# Shaping an antibody against a Roadblock/LAMTOR2 domain

The target is a Roadblock/LAMTOR2 domain-containing protein. Its site combines the face of a helix with a neighboring loop, and the binder is an antibody Fv.

Target sequence: MSEEITGILNSLKSIKGVHGAVLIEKFGLIKGSALPGWVDQEAVAAMVTLILKASQRASKELEQGQFFSAIIESEKGKILFSEIKGSILCIITTKETKLGIINLKLDAASSALEDVI

Starting antibody: VH: QVQLQQWGAGLLKPSETLSLTCAVYGGSFRYIYWSWIRQPPGKGLEWIGEILASIYTDYNPSLKSRVTMSVDTSKNQFSLKVSSVTAADTAVYFCARINHPGRSFDVWGKGTTVTVSS VL: QSVLTQPPSASGTPGQRVSISCSGSSSNFARMTVWWYQQLPGTAPKLLIFLNNKRPSGVPDRFSGSKSGTSASLAISGLRSEDEADYYCAAAKDVSDPVVFGTGTKVTVL

In silico complex, binder last:
């Protein structure tokens, strides 16, 4: 189960421009990760949780309904969030990574993750 | 082993400000959400709020106008203030760690009894 | 969900199974996640169950949680005298929502 999740996350990490991926249960528990060794996983969990809190609140306050996904674009890269059966898939990429390509791979990974979570 | 030690004044008069402090030993402080929960005598638990370092706070809407939480990162401490207290604020106050699964209060202080006199 | 309802009390003899319900009054409870806490007399609460049905390390497997629809349950099998305590459910829909605690159940071991 956990090994299968890690395999799916590693397949995402193998995509050109993807630095890593982490699957986080909606309340901050890391269910699996494929992150570079220099990444502080405690910091990732706390910051992803904070982003999720803000995104959910913004969706509610602006009457947009339930939060599904978000993208943060910064000088050195992108961070993508996608909800999957109550969990959040977080992917970290280079700034050159095209969202259309990542969205297709996200759909495939989401389907695979839904079968195991 | 993470341990929480809490302290503060336990007897207050109406309209005073409740002030409690919780110190964290044996674990990480910076990237952990910390919380205060209270329990009135003979009653259930009420979540007061949470704090992540100096970055983020969120409070129970029913208390939000009177509650402030803060941290002292150099001492690994976090604090609660509740202004304009009344007898309804009489309770045992607990500090707690929120494990990275948000809302799991997995480590608790021993509690501080706060009594608001009439 | 501003209130989670639990029975005020439950009892059993040593070795029996005791179950405690936790229910919400709204359709949103089906989308919520549940935690359970044990509070021994004069002490702070202790986490028993998180994320509906998971046990932290050190919690015996005779404690189990389940959730379906508008109701959640904590079961204590093989009841022991040290299980005499107050038990609280807690729930939240999303990480941005306030945590709501249940009304509490006093378990008595006869």
């Amino acid at each position: 189960m956990s090994e299968e999740i890690t395999g799916i996350l590693n397949s995402l990490k193998s995509i050109k421009g993807v630095h890593g991926a982490v699957l986080i249960e909606k309340f901050g528990l890391i269910k699996g990760s494929a992150l570079p060794g220099w990444v502080d996983q405690e910091a990732v969990a706390a910051m992803v949780t904070l982003i999720l809190k803000a995104s959910q609140r913004a969706s509610k306050e602006l009457e947009q309904g339930q939060f599904f996904s978000a993208i943060i674009e910064s000088e050195k890269g992108k961070i993508l969030f996608s909800e999957i059966k109550g969990s959040i898939l977080c992917i970290i990429t280079t700034k050159e990574t095209k969202l259309g390509i990542i969205n297709l791979k996200l759909d495939a990974a989401s389907s695979a993750l839904e079968d195991v979570i | 082993q993470v341990q929480l030690q809490q302290w503060g004044a336990g007897l207050l008069k109406p309209s005073e400000t409740l002030s409690l402090t919780c110190a964290v030993y044996g674990g990480s402080f910076r990237y952990i959400y910390w919380s205060w929960i209270r329990q009135p005598p003979g009653k259930g638990l009420e979540w007061i709020g949470e704090i992540l370092a100096s970055i983020y706070t969120d409070y129970n809407p029913s208390l939000k106008s009177r509650v402030t939480m803060s941290v002292d990162t150099s001492k690994n401490q976090f604090s609660l203030k509740v202004s304009s207290v009344t007898a309804a604020d009489t309770a045992v106050y607990f500090c707690a760690r929120i494990n990275h699964p948000g809302r799991s209060f997995d480590v608790w202080g021993k509690g501080t009894t706060v009594t608001v006199s009439s | 969900q501003s209130v989670l309802t639990q029975p005020p009390s439950a009892s059993g003899t040593p070795g029996q199974r005791v179950s405690i319900s936790c229910s919400g009054s709204s359709s949103n409870f089906a989308r919520m996640t549940v935690w359970w806490y044990q509070q021994l007399p004069g002490t702070a609460p202790k986490l028993l169950i998180f994320l509906n049905n998971k046990r932290p390390s050190g919690v015996p497997d005779r404690f189990s949680g389940s959730k379906s629809g508008t109701s959640a349950s904590l079961a204590i099998s093989g009841l022991r005298s040290e299980d005499e305590a107050d038990y609280y459910c807690a729930a939240a829909k999303d990480v941005s929502d306030p945590v709501v605690f249940g009304t509490g159940t006093k378990v008595t071991v006869l």

All structures and binding outcomes here are computed, and none is measured. Numbering is sequential along each chain. Antibody residues are marked heavy or light, and unmarked residues belong to the target.

The helix runs from acidic E42 through nonpolar A46 and L50 to basic K53, R57 and K60. Heavy CDR-H1, CDR-H2 and light CDR-L3 lie along it, while heavy CDR-H3 and the light chain surround F27 in the loop. Each mutant is made from, and compared with, the template: the best design so far.

## Along the helix and the loop's edge

What happens with light R31L in CDR-L1?

Result: The calculation is about indifferent, so the template stays. Arginine makes a backbone hydrogen bond to K26, whereas leucine only grazes that residue, suggesting that the bond contributes little.

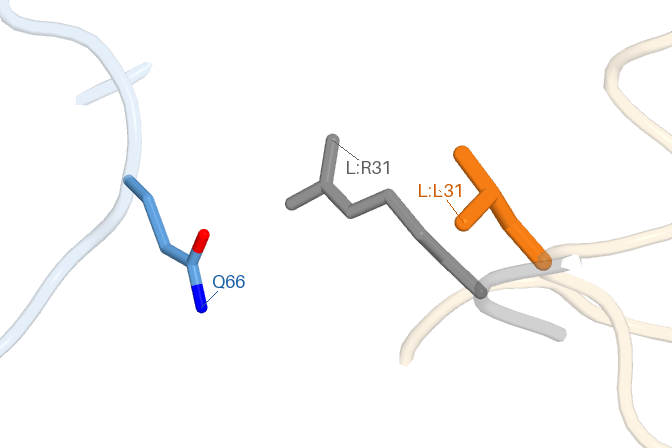
Light R31L is shown with Q66, with the old side chain gray, the new one orange and the target blue. These views use one predicted model apiece and draw its polar contacts as dashes; some don't hold up in repeat predictions, and the text doesn't count them.

How does heavy Y31F fare together with light V95W?

Result: The pair is disfavored. Phenylalanine keeps tyrosine's packing on E42, A43, A46 and M47, and tryptophan extends valine's packing to K26, Q56 and I88. However, backbone hydrogen bonds from heavy G102 to F27 and light R31 to K26 disappear. The loop may sit less well, though neither mutation can be singled out.

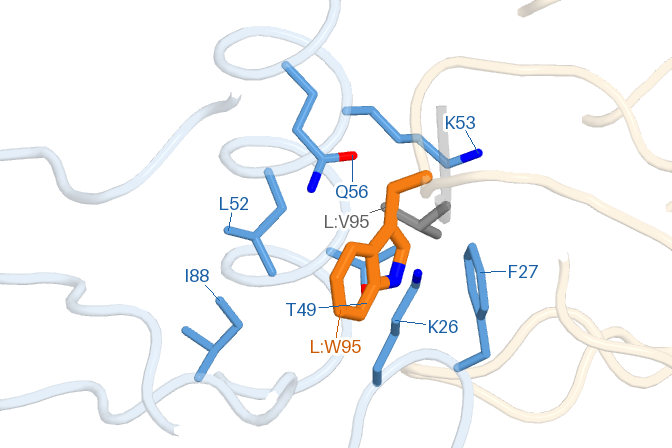
Light V95W is shown with K26, F27, L52, K53, Q56 and I88.

What comes of combining heavy S28L and Y56F with light L51I and S96Y?

Result: The calculation strongly disfavors this mutant and finds no reliable binding arrangement. In the template, the two serines hydrogen-bond to E42 and Q56, heavy Y56 rests on L50 and K53, and light L51 meets E25 and F27. Enlarging the serines might disturb the fit, but there are no dependable new contacts to check.

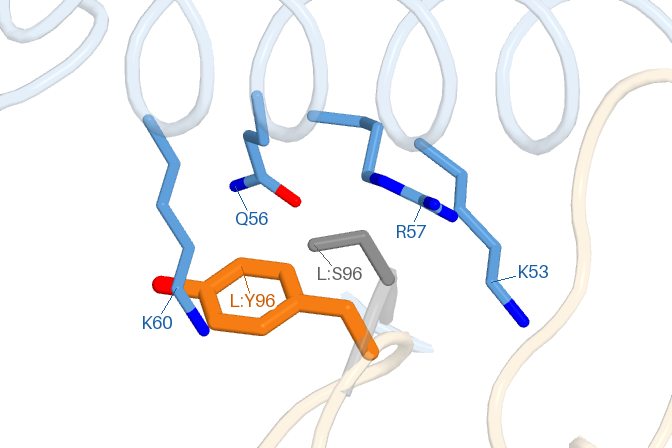
Light S96Y is shown with K53, Q56, R57 and K60.

How do heavy Y31R and I55V compare with the template?

Result: They are strongly disfavored, and the antibody's placement becomes uncertain. Heavy I55 only brushes M47 and L50, while heavy Y31 covers a largely nonpolar patch. Charged, flexible arginine plausibly replaces that ring poorly, although it is not tested alone.

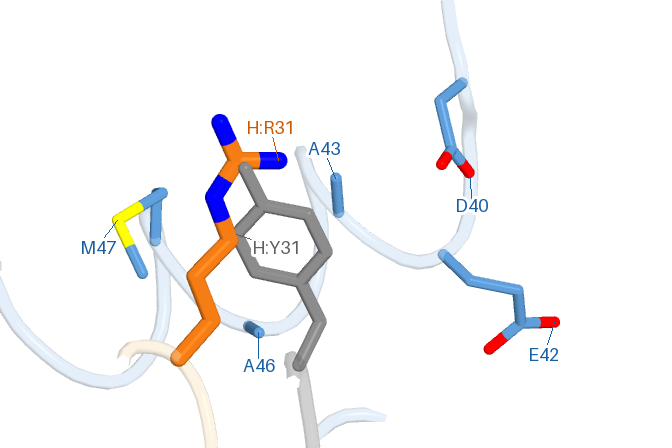
Heavy Y31R is shown with E42, A43, A46 and M47.

## The heavy-chain loops

What does heavy P101E do in CDR-H3?

Result: It is favored by the calculation and enters the template. Proline skims F27, G28 and L29, whereas glutamate packs against L29. Heavy R103 gains a backbone hydrogen bond with F27 and contact with T49, and heavy D58 forms a salt bridge with K53, although light R31 loses its bond to K26. Removing proline's constraint may let CDR-H3 settle against the target loop.

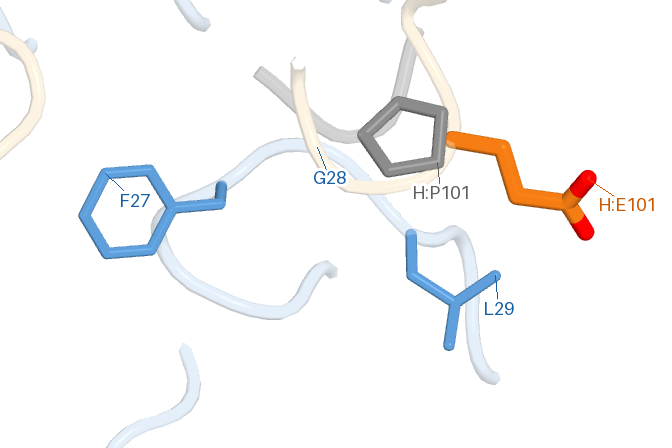
Heavy P101E is shown with F27, G28 and L29.

What follows from heavy Y31S and Y33F?

Result: This mutant is strongly disfavored. Serine keeps none of the ring's steady helix contacts. Phenylalanine rests on L50 and K53 but loses tyrosine's hydrogen bonding to the helix backbone, as expected without a hydroxyl. Heavy S28 also releases E42, so CDR-H1 appears to lose several holds at once.

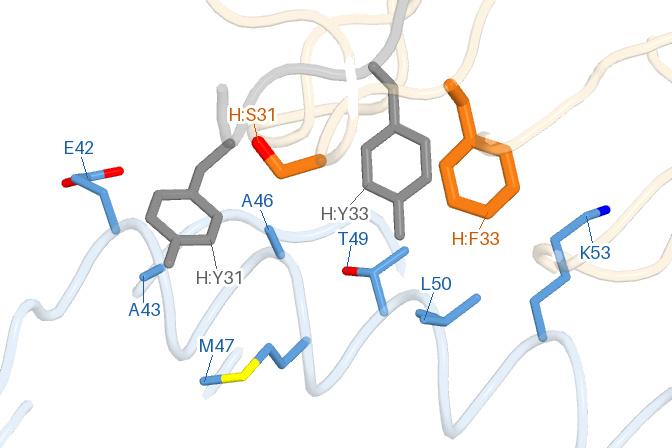
Heavy Y31S and Y33F are shown with E42, A46, M47, L50 and K53.

How does the calculation treat heavy Y31M with heavy R103I?

Result: It strongly disfavors them. Methionine retains A43, A46 and M47 but misses E42. Isoleucine still touches F27, without arginine's backbone hydrogen bond or T49 contact, and the heavy D58 salt bridge to K53 goes. Losses at both helix and loop may contribute.

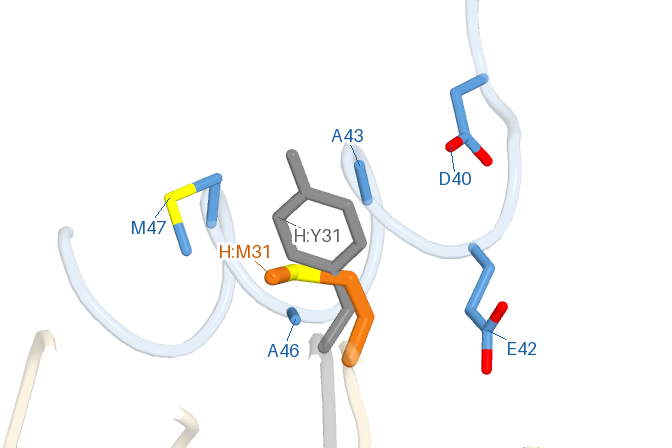
Heavy Y31M is shown with E42, A43, A46 and M47.

What about heavy Y33M and G102S?

Result: The pair is strongly disfavored, with no trustworthy complex predicted. In the template, tyrosine packs on A46 and T49 and hydrogen-bonds to the helix, while glycine pairs with the F27 backbone. Methionine lacks the hydroxyl and serine might crowd the loop, so either could be responsible.

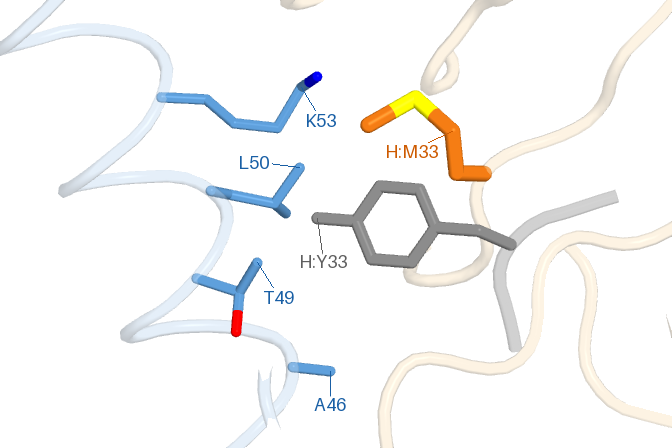
Heavy Y33M is shown with A46, T49, L50 and K53.

Where do heavy S54D, N99S and H100N plus light R31D leave the design?

Result: The calculation favors the set, and all four carry forward. Heavy positions 54 and 99 have no steady target contact before or after, and heavy N100 meets A45 as histidine does. Light D31 gives up arginine's hydrogen bond to Q66 in the template and only brushes K26, while heavy I32 gains packing on E42. These contacts do not clearly explain the improvement.

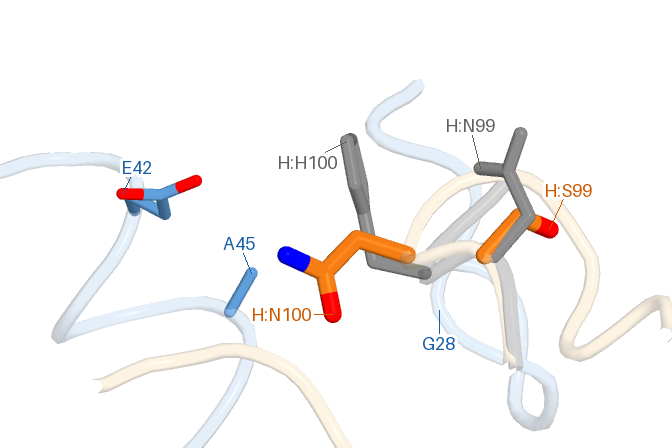
Heavy H100N and N99S are shown with G28, E42 and A45.

What is the effect of heavy Y56T in CDR-H2?

Result: The mutation is disfavored. Tyrosine spans L50 and K53, but threonine reaches only L50. A ring can lie along lysine's hydrocarbon stem, and new packing of heavy D58 on K53 apparently does not compensate.

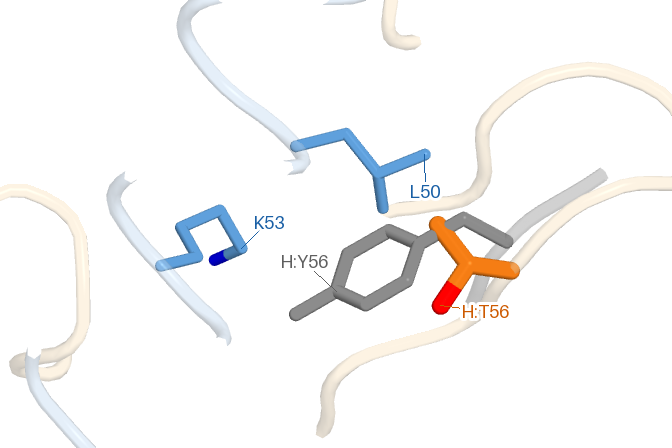
Heavy Y56T is shown with L50 and K53.

How do heavy Y31V, Y56F, G102L and R103F fare together?

Result: They are strongly disfavored, and no dependable placement emerges. The mutations alter two tyrosines on the helix and both residues that pair with the F27 backbone. Leucine in place of glycine could obstruct that close approach, but the individual effects are unresolved.

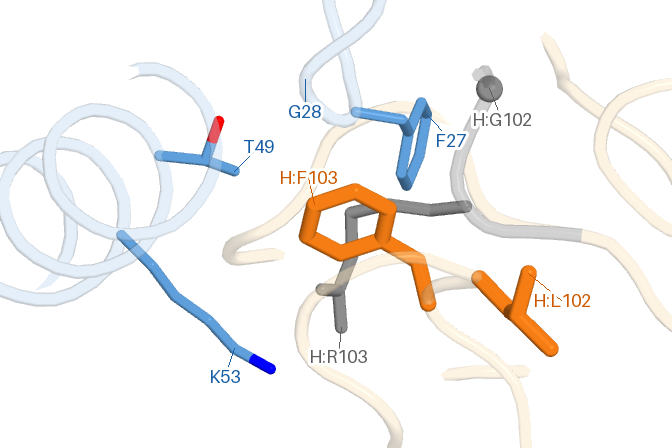
Heavy G102L and R103F are shown with F27, G28, T49 and K53.

## Light CDR-L3 and the heavy-chain contacts on the helix

What happens when heavy I32P and N100Y join light T33V and V95I?

Result: The calculation disfavors the combination. Heavy Y100 adds E42 and A46 contacts, light V33 keeps F27, and light I95 gains T49 but loses a backbone bond to Q56. Heavy P32 scarcely reaches E42, while its neighbors heavy Y31 and Y33 lose packing on M47 and A46, respectively. Disturbing CDR-H1 may outweigh the added packing.

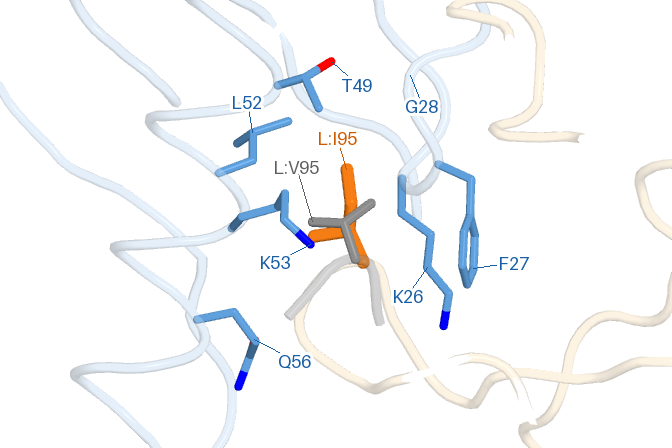
Light V95I is shown with F27, T49, L52, K53 and Q56.

How does light V95W fare when paired with light S96D?

Result: This pair is favored and becomes the template. Tryptophan keeps valine's packing on F27, L52 and K53 and adds I24, K26 and T49, bridging loop and helix. Aspartate replaces serine's hydrogen bond to K60 with a salt bridge, and heavy E101 gains a hydrogen bond to the I30 backbone. These gains seem to outweigh losses that include backbone bonds to Q56 and R57. Since the same tryptophan is disfavored alongside heavy Y31F on an earlier template, it cannot take the credit alone.

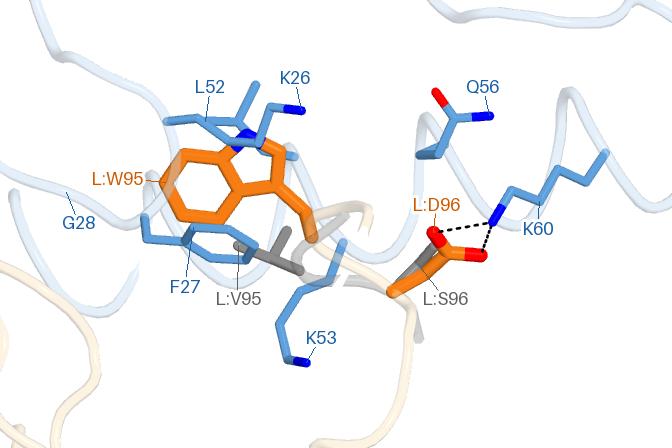
Light V95W and S96D are shown with K26, F27, L52, K53 and K60.

What does heavy Y31I do on its own?

Result: It is strongly disfavored by the calculation. Isoleucine keeps E42 and A43 but loses A46. Heavy L52 also leaves A46, and heavy S28 loses its bond to E42. Although heavy N100 shifts toward those target residues, tyrosine appears to seat this region in a way that a branched nonpolar side chain cannot.

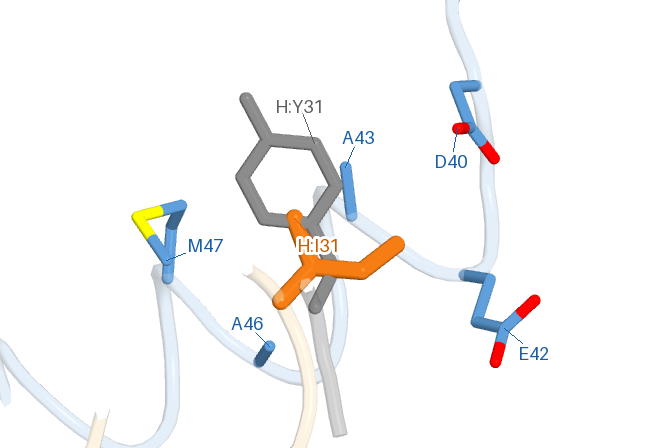
Heavy Y31I is shown with E42, A43, A46 and M47.

What comes of heavy N100F with light A92V?

Result: The mutant is disfavored. Phenylalanine adds E42 to the existing A45 contact, and valine meets F27 as alanine does. However, heavy E101 loses its G28 contact and I30 hydrogen bond, and light D96 leaves K53. The added bulk may displace useful neighbors.

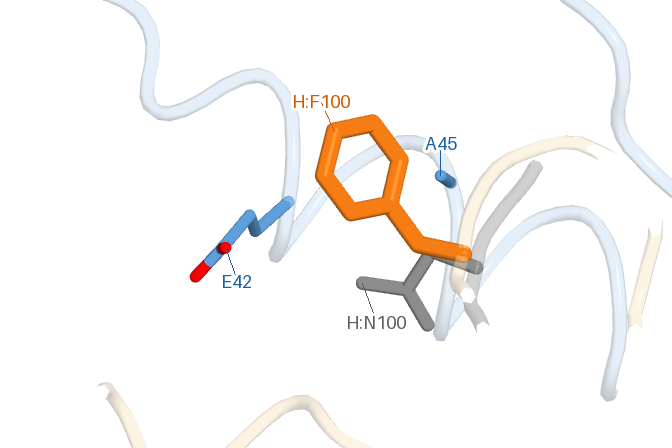
Heavy N100F is shown with E42 and A45.

## The interface as a whole

The best design is the template established by light V95W and S96D, which also carries heavy S54D, N99S, H100N and P101E and light R31D. The calculation strongly favors it over the start and predicts its interface with confidence.

Final antibody: VH: QVQLQQWGAGLLKPSETLSLTCAVYGGSFRYIYWSWIRQPPGKGLEWIGEILADIYTDYNPSLKSRVTMSVDTSKNQFSLKVSSVTAADTAVYFCARISNEGRSFDVWGKGTTVTVSS VL: QSVLTQPPSASGTPGQRVSISCSGSSSNFADMTVWWYQQLPGTAPKLLIFLNNKRPSGVPDRFSGSKSGTSASLAISGLRSEDEADYYCAAAKDWDDPVVFGTGTKVTVL

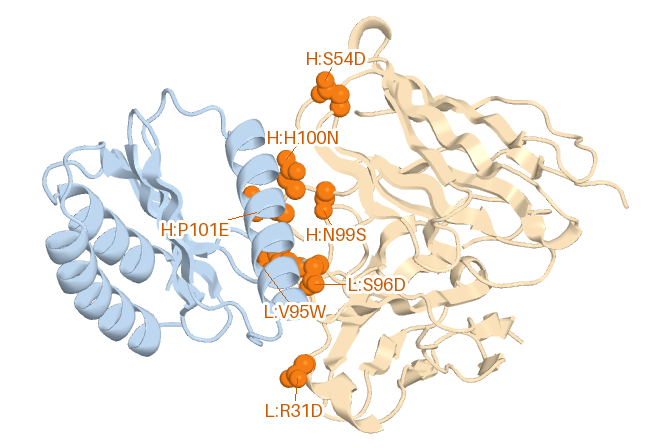
The final complex is shown with the target pale blue, the antibody pale orange and side chains that differ from the start as orange spheres.

Along the helix, the predictions favor tyrosines at heavy 31, 33 and 56, covering the stretch from E42 to K53. Single mutations support heavy 31 and 56, whereas heavy 33 changes only in combinations. At the basic end, they favor acidic partners: heavy E50 for K53, and light D96 and D97 for K60.

At the target loop, the preferred design places glutamate at heavy 101 and pairs the backbones of heavy G102 and R103 with F27. Light T33, W35, L51 and A92 enclose the F27 ring, while light W95, accompanied by light D96, spans the gap to the helix.

The predictions argue against replacing the helix-facing tyrosines and, less certainly, against altering heavy G102 or R103 or placing phenylalanine or tyrosine at heavy 100. Extra packing at one position has to be weighed against the contacts lost elsewhere.